# Mutating a minibinder against a GntR C-terminal domain

The surface covered by the binder is mostly helical, with a stretch of aliphatic and aromatic side chains, a short loop at one end and charged residues along the rim. It belongs to a GntR C-terminal domain-containing protein from Gammaproteobacteria. All structures and binding outcomes here are computed, not measured.

Target sequence: MQEYWNYLDSQLLDWLIDMEKTEHLYQEFLSLRKAIEPEACACAARNATVEQRMQLSALFQEMDRISKGFDHEGWVDADLEFHRLIFISTGNSFFLPFANVLTTMFKSFFHHASKRGTTCIEEHRLIYEAIMAGNAEKARQASEELLNQSDQELEAIQQ

Starting binder, 89 residues: SPEELAERAERARRRVRRFRRERARDGDDDDDDDEATDEFLALIEALLDHLIRARASGAFADYGDVAAKILQVLENMLNRLVEAYHHHH

Predicted starting complex, target first:
Amino acid sequence: MQEYWNYLDSQLLDWLIDMEKTEHLYQEFLSLRKAIEPEACACAARNATVEQRMQLSALFQEMDRISKGFDHEGWVDADLEFHRLIFISTGNSFFLPFANVLTTMFKSFFHHASKRGTTCIEEHRLIYEAIMAGNAEKARQASEELLNQSDQELEAIQQ
Amino acid sequence: SPEELAERAERARRRVRRFRRERARDGDDDDDDDEATDEFLALIEALLDHLIRARASGAFADYGDVAAKILQVLENMLNRLVEAYHHHH
């Protein structure tokens, strides 16, 4: 059952971004992602089922298509689902609650990145390929690279 | 240590619950901002609940390092929200 921990509306996301106190909260969101996502990617590379790998493949092909035509809203939705599916694919109950919270909290962050005309499709491809290959270390490293790119883009927005 | 981590997580959860009660009691005039903050605090509390349950069940034995990093970030988030609240009140 899909149980979003209720999708934060745009007012909350704008509140998180626009207030001086929330710039630091946004940095803490990225720190949370850095603590969790690389290990989730590594775990998914080891543990994803055939069905989950098929789902990830279909989703990545859609993301690749969207990145070529560049649909901001479509990209954000697909990117959120990509990361959510990875947490599900870990097969590990430690990660699942964080997936729901992260997808709820990330929309504004991903939306800002796509406003600049970047999707980080190649960084997502590296994660996808590592998971398909079952290569946990490459999956971890690819996730770290994506998050480092996200960190740089956040800094550019806040200048 | 695992015992210290669990104790920190319990303290942080008590802090979140106390802060949420304080905010509910004050019931102030900036309704949209208050609702957004309350939703965010509920998410922090849910994650702290998960860390406490996962520690008790042994589910994060392989992920103690990850759990420690998560707890530190949640504590930082709470500190910033509390500071912001008292700055404006």

The binder lays its second and third helices, and the loop joining them, against the target. Each variant is made from the template, the best design so far, and compared with it. Mutations always refer to the binder.

## 1. D32Q + F60W

Once this variant is adopted, the binder is predicted to bind about as before. Position 32, in helix 2, only grazes target Q11 as either aspartate or glutamine. In the loop, W60 rests on target F94 as F60 does, so the larger ring finds no new partner. The starting design remains the template.

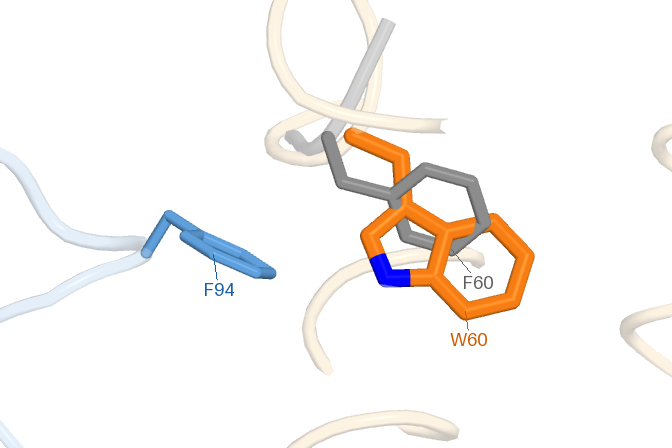
F60W beside target F94, with the old side chain in gray, the new one in orange and the target in blue. Here and below, any dashes link polar atoms that lie close in one sampled model; some don't hold up in repeat predictions, and the text doesn't count them.

## 2. H50F + Y63D

With H50F + Y63D, the modelled complex seems much more loosely bound. In the template, H50 of helix 2 hydrogen-bonds to the backbone of target F94 and lies against F94, P97 and F98, while loop residue Y63 covers target F94 and F95. The variant has no reliable pose. Phenylalanine cannot make that hydrogen bond and aspartate is a poor cover for aromatic rings, so either could contribute. Both are dropped.

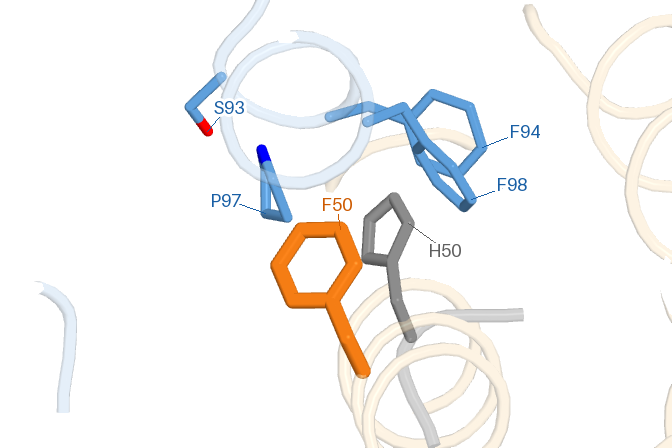
H50F with target S93, F94, P97 and F98.

## 3. I70L + V73N

Change: I70L + V73N. Predicted effect on the binder's hold: neither tighter nor looser. In helix 3, L70 keeps target L32, I36 and F98 but leaves F94, and N73 keeps target S31 and L32 but leaves E28. Binder M77 loses target F29, while Y63 gains a hydrogen bond to target R46. Leucine preserves the hydrophobic character of position 70, which may explain the tolerance. The template stands.

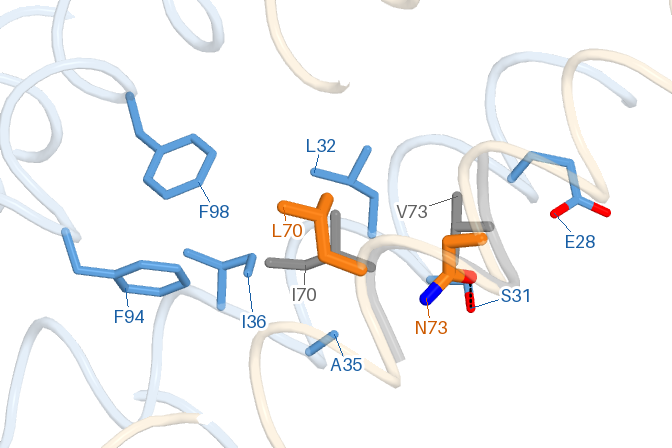
I70L and V73N among target E28, S31, L32, A35, I36, F94 and F98.

## 4. A54S + N76H + M77Q

Once these mutations are adopted, the binder is expected to bind far more loosely. Position 54 still only brushes target F94, but H76 gives up the asparagine's hydrogen bond to target E28. Q77 bonds to the E28 backbone while abandoning target L25 and F29, which the methionine covers. The binder shifts, taking helix 2 off target V101 and M105. A new polar bond seems a poor exchange for that nonpolar packing, and the variant is discarded.

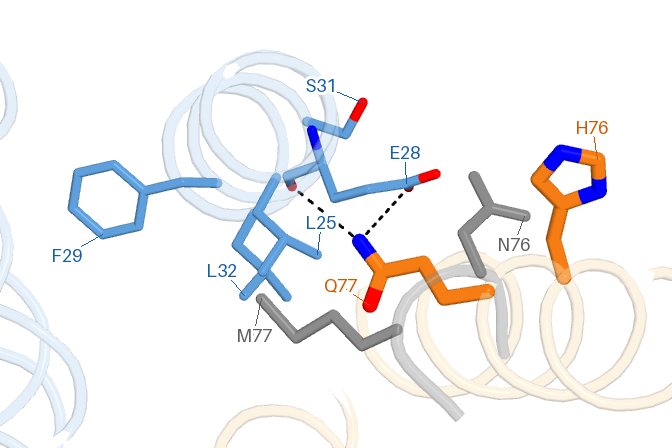
M77Q and N76H near target L25, E28, F29, S31 and L32.

## 5. V66S + K69F

With V66S + K69F, the predicted complex seems much more loosely bound. V66, early in helix 3, sits against target E39 and F94. The smaller, polar serine barely reaches target A35 and E39, and neighbouring binder A67 also loses F94. F69 simply meets target A35, as the lysine does. Uncovering F94 is a plausible cause, though the mutations are not separated. Neither is kept.

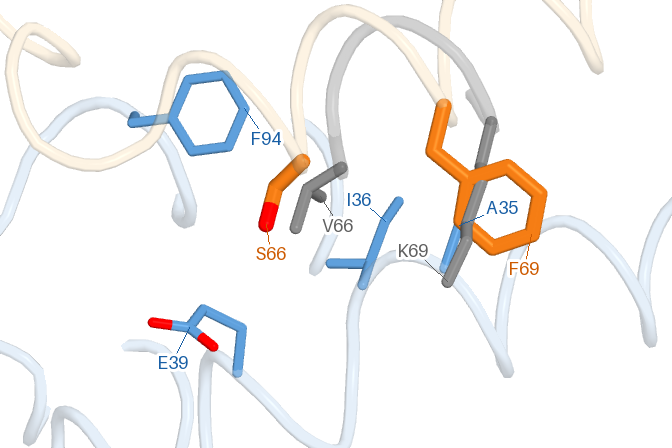
V66S and K69F with target A35, I36, E39 and F94.

## 6. D32N + A36S + A54K

Change: D32N + A36S + A54K. Computed effect on the hold: far looser. N32 loses a marginal contact with target Q11. S36, replacing an alanine that skims target L12, bonds to the Q11 backbone and touches target W15. K54 bonds to target S93 and lies along S93 and F94, and binder L81 gains W15. These contacts are mostly gains and do not explain the result. The template is unchanged.

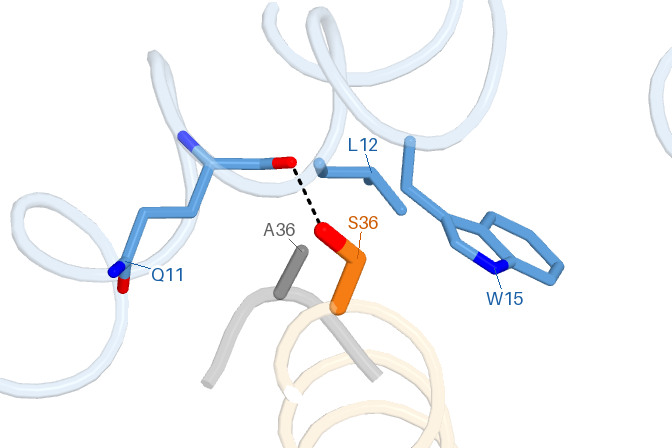
A36S near target Q11, L12 and W15.

## 7. A46Q + Y63E + M77E

Once this variant is adopted, the binder is predicted to bind much more loosely. Q46 just reaches target V101, where alanine has no steady contact. E63 stays against target F94 and F95 and bonds to N92, but puts a charge where an aromatic ring was. E77 leaves target L25 and F29 and sits close to target E28, where like charges probably repel. The pose moves, binder F40 leaves target M105, and the variant is set aside.

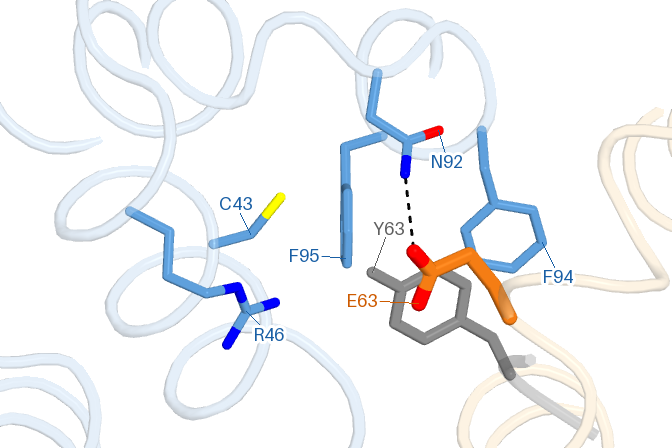
Y63E among target C43, R46, N92, F94 and F95.

## 8. L47K + M77K

With L47K + M77K, the modelled complex seems far more loosely bound. No dependable pose emerges. In the template, L47 covers target F98 and V101, and M77 covers target L25 and F29 beside E28. Lysine could in principle pair with E28, but burying charge against nonpolar patches under both helices likely costs more. Neither mutation is retained.

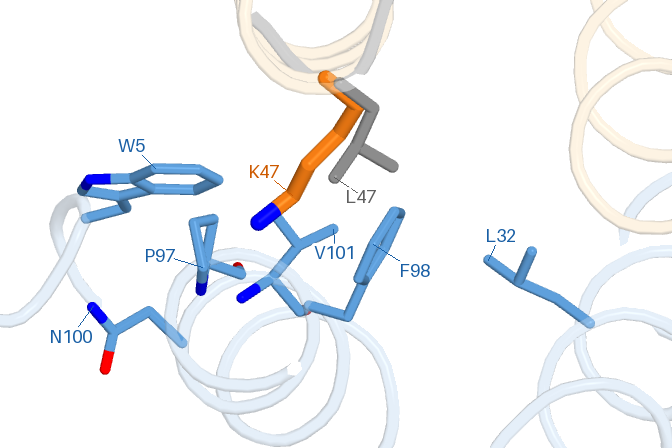
L47K, with the variant laid onto the template's pose, near target W5, L32, P97, F98, N100 and V101.

## 9. D33Q + L43S + A46G

Change: D33Q + L43S + A46G. Expected effect on the hold: about none. Position 33 leaves target W15 and grazes D14, and position 46 still has no steady partner. S43 keeps target M105 but loses the leucine's contacts with V101 and T104. That packing seems dispensable here, unless the other mutations compensate. The template stays.

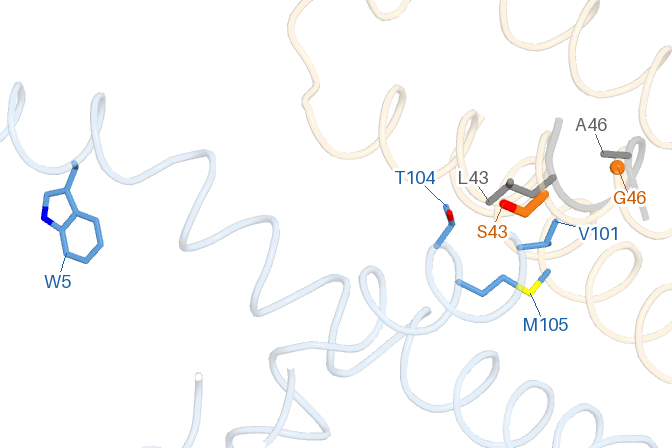
L43S and A46G with target W5, V101, T104 and M105.

## 10. H50R + Y63S + V66I

Once these mutations are adopted, the binder is predicted to bind far more loosely. All of the original side chains touch target F94, and the variant cannot be placed with confidence. Isoleucine is a mild substitute for valine, but arginine brings length and charge to an aromatic patch and serine removes the tyrosine ring. Disruption around F94 is the likely reason. None is carried forward.

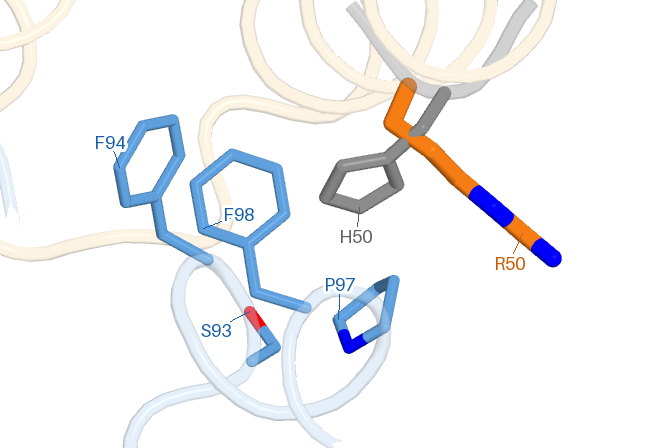
H50R with target S93, F94, P97 and F98.

## 11. D31T + T37D

With D31T + T37D, the modelled complex seems more tightly bound. Loop position 31 has no steady target contact before or after. In helix 2, T37 barely meets target W15, whereas D37 forms a salt bridge with target K21. Pairing opposite charges at the rim is the visible explanation, although D31T may contribute indirectly. This variant becomes the template.

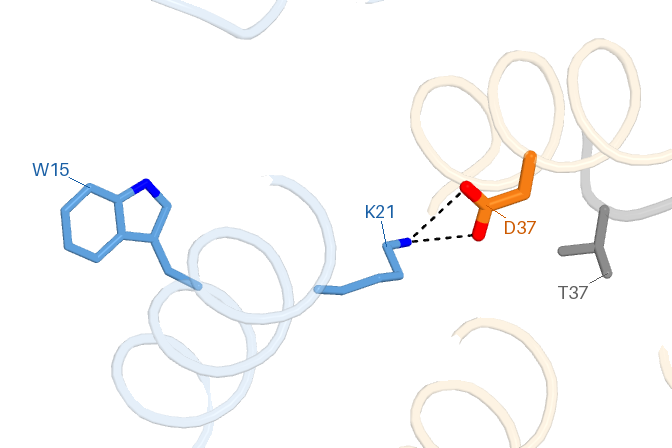
T37D near target W15 and K21.

## 12. H50F + H87Y

Change: H50F + H87Y. Predicted effect on the hold: looser. F50 keeps the histidine's packing on target F94, P97 and F98 but lacks its backbone hydrogen bond. Y87, near the end of helix 3, gains target I17, where H87 has no steady contact. Binder F40 gains target L25, while L47 loses target M105 and A67 loses F94. The missing hydrogen bond may outweigh the added packing. Both mutations are dropped.

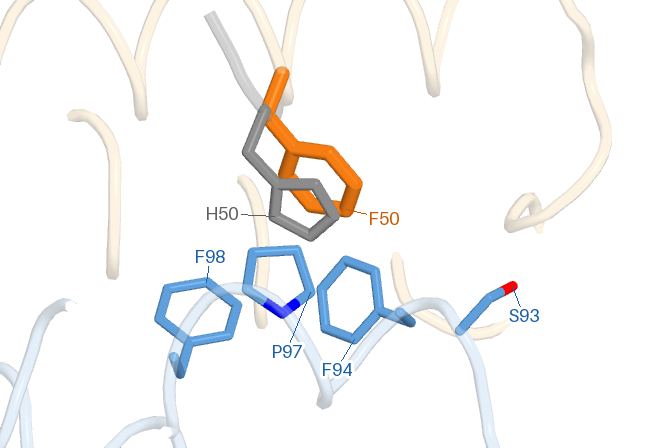
H50F beside target S93, F94, P97 and F98.

## 13. H50F + I70L

Once this variant is adopted, the binder is expected to bind more loosely. F50 again lacks the hydrogen bond and now also reaches target Y4. L70 keeps target I36 but leaves L32 and F98. The binder shifts, making new contacts with target K21 and H24 but breaking the D37 salt bridge and pulling F40 off target M105 and F109. Since I70L is tolerated in variant 3, suspicion falls on H50F or the combination. The template holds.

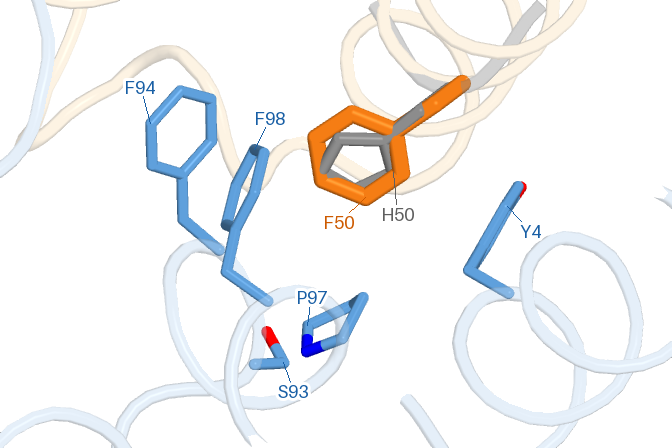
H50F with target Y4, S93, F94, P97 and F98, with the old binder laid onto the new pose.

## 14. F40M + A59L + H87R

With F40M + A59L + H87R, the predicted complex seems more tightly bound. Flexible M40 covers target M105 and F109 as the phenylalanine does, and L59 rests on target S93, which alanine only skims. R87 lies against target I17 and forms a salt bridge with E20, suiting a site that is part nonpolar and part acidic. Binder L47 loses target M105 and V66 loses E39. No mutation can be credited alone, and all enter the new template.

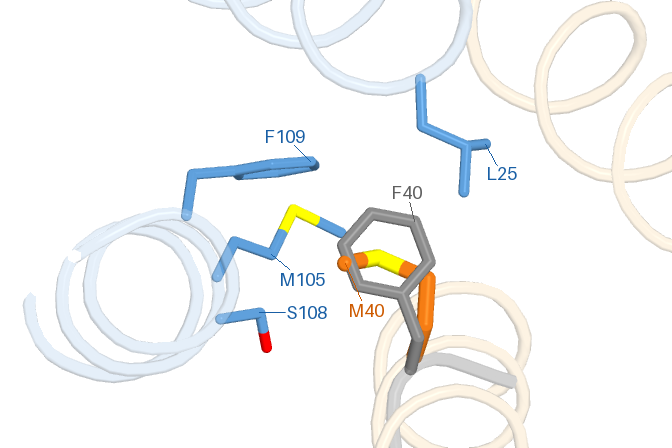
F40M among target L25, M105, S108 and F109.

## 15. L59K + R80I

Change: L59K + R80I. Computed effect on the hold: tighter. K59 gives up the leucine's contact with target S93. In helix 3, I80 loses the arginine's hydrogen bond to target H24, but keeps packing on H24 and L25 and adds K21. Binder L51 and A54 settle onto target F94. Removing a positive charge near K21 may help, as may the fuller cover of F94. Both mutations are kept.

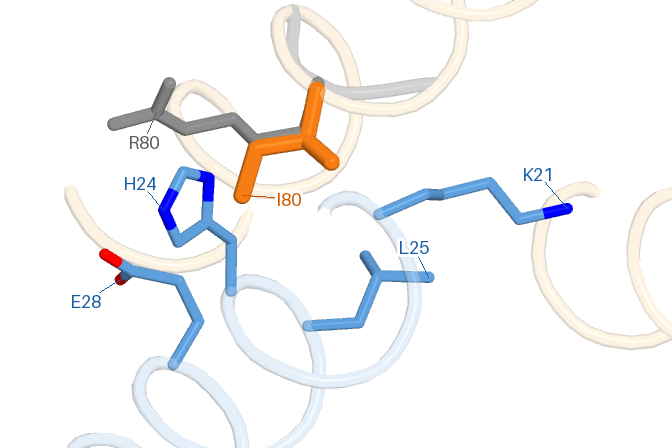
R80I with target K21, H24, L25 and E28.

## What the target wants

Variant 15 is the best design overall, carrying D31T + T37D + F40M + A59K + R80I + H87R. Its modelled interface is confident, and it is predicted to bind much more tightly than the start.

Final binder: SPEELAERAERARRRVRRFRRERARDGDDDTDDDEADDEMLALIEALLDHLIRARASGKFADYGDVAAKILQVLENMLNILVEAYHRHH

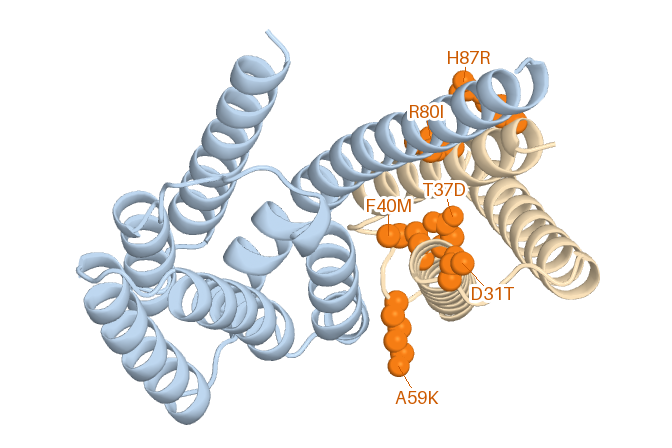
The final complex, with the target in pale blue, the binder in pale orange and side chains that differ from the start as orange spheres.

The predictions favor close cover of target F94 and its neighbours F95, P97 and F98. The binder supplies histidine at 50 for packing and a backbone hydrogen bond, aromatic rings at 60 and 63, and aliphatic side chains at 47, 51, 66 and 70. Further along, they favor methionine at 77 over target L25 and F29, a sizeable nonpolar residue at 40 over target M105 and F109, and N76 bonded to target E28.

At the rim, the favored designs pair binder D37 with target K21 and binder R87 with target E20, and place isoleucine at 80. Binder positions 43 and 73 appear to accept small polar residues.

The predictions argue against replacing H50, and against polar or charged residues at 47, 63, 66 and 77, though each was tested only alongside other mutations. Extra hydrogen bonds alone are no assurance of tighter predicted binding.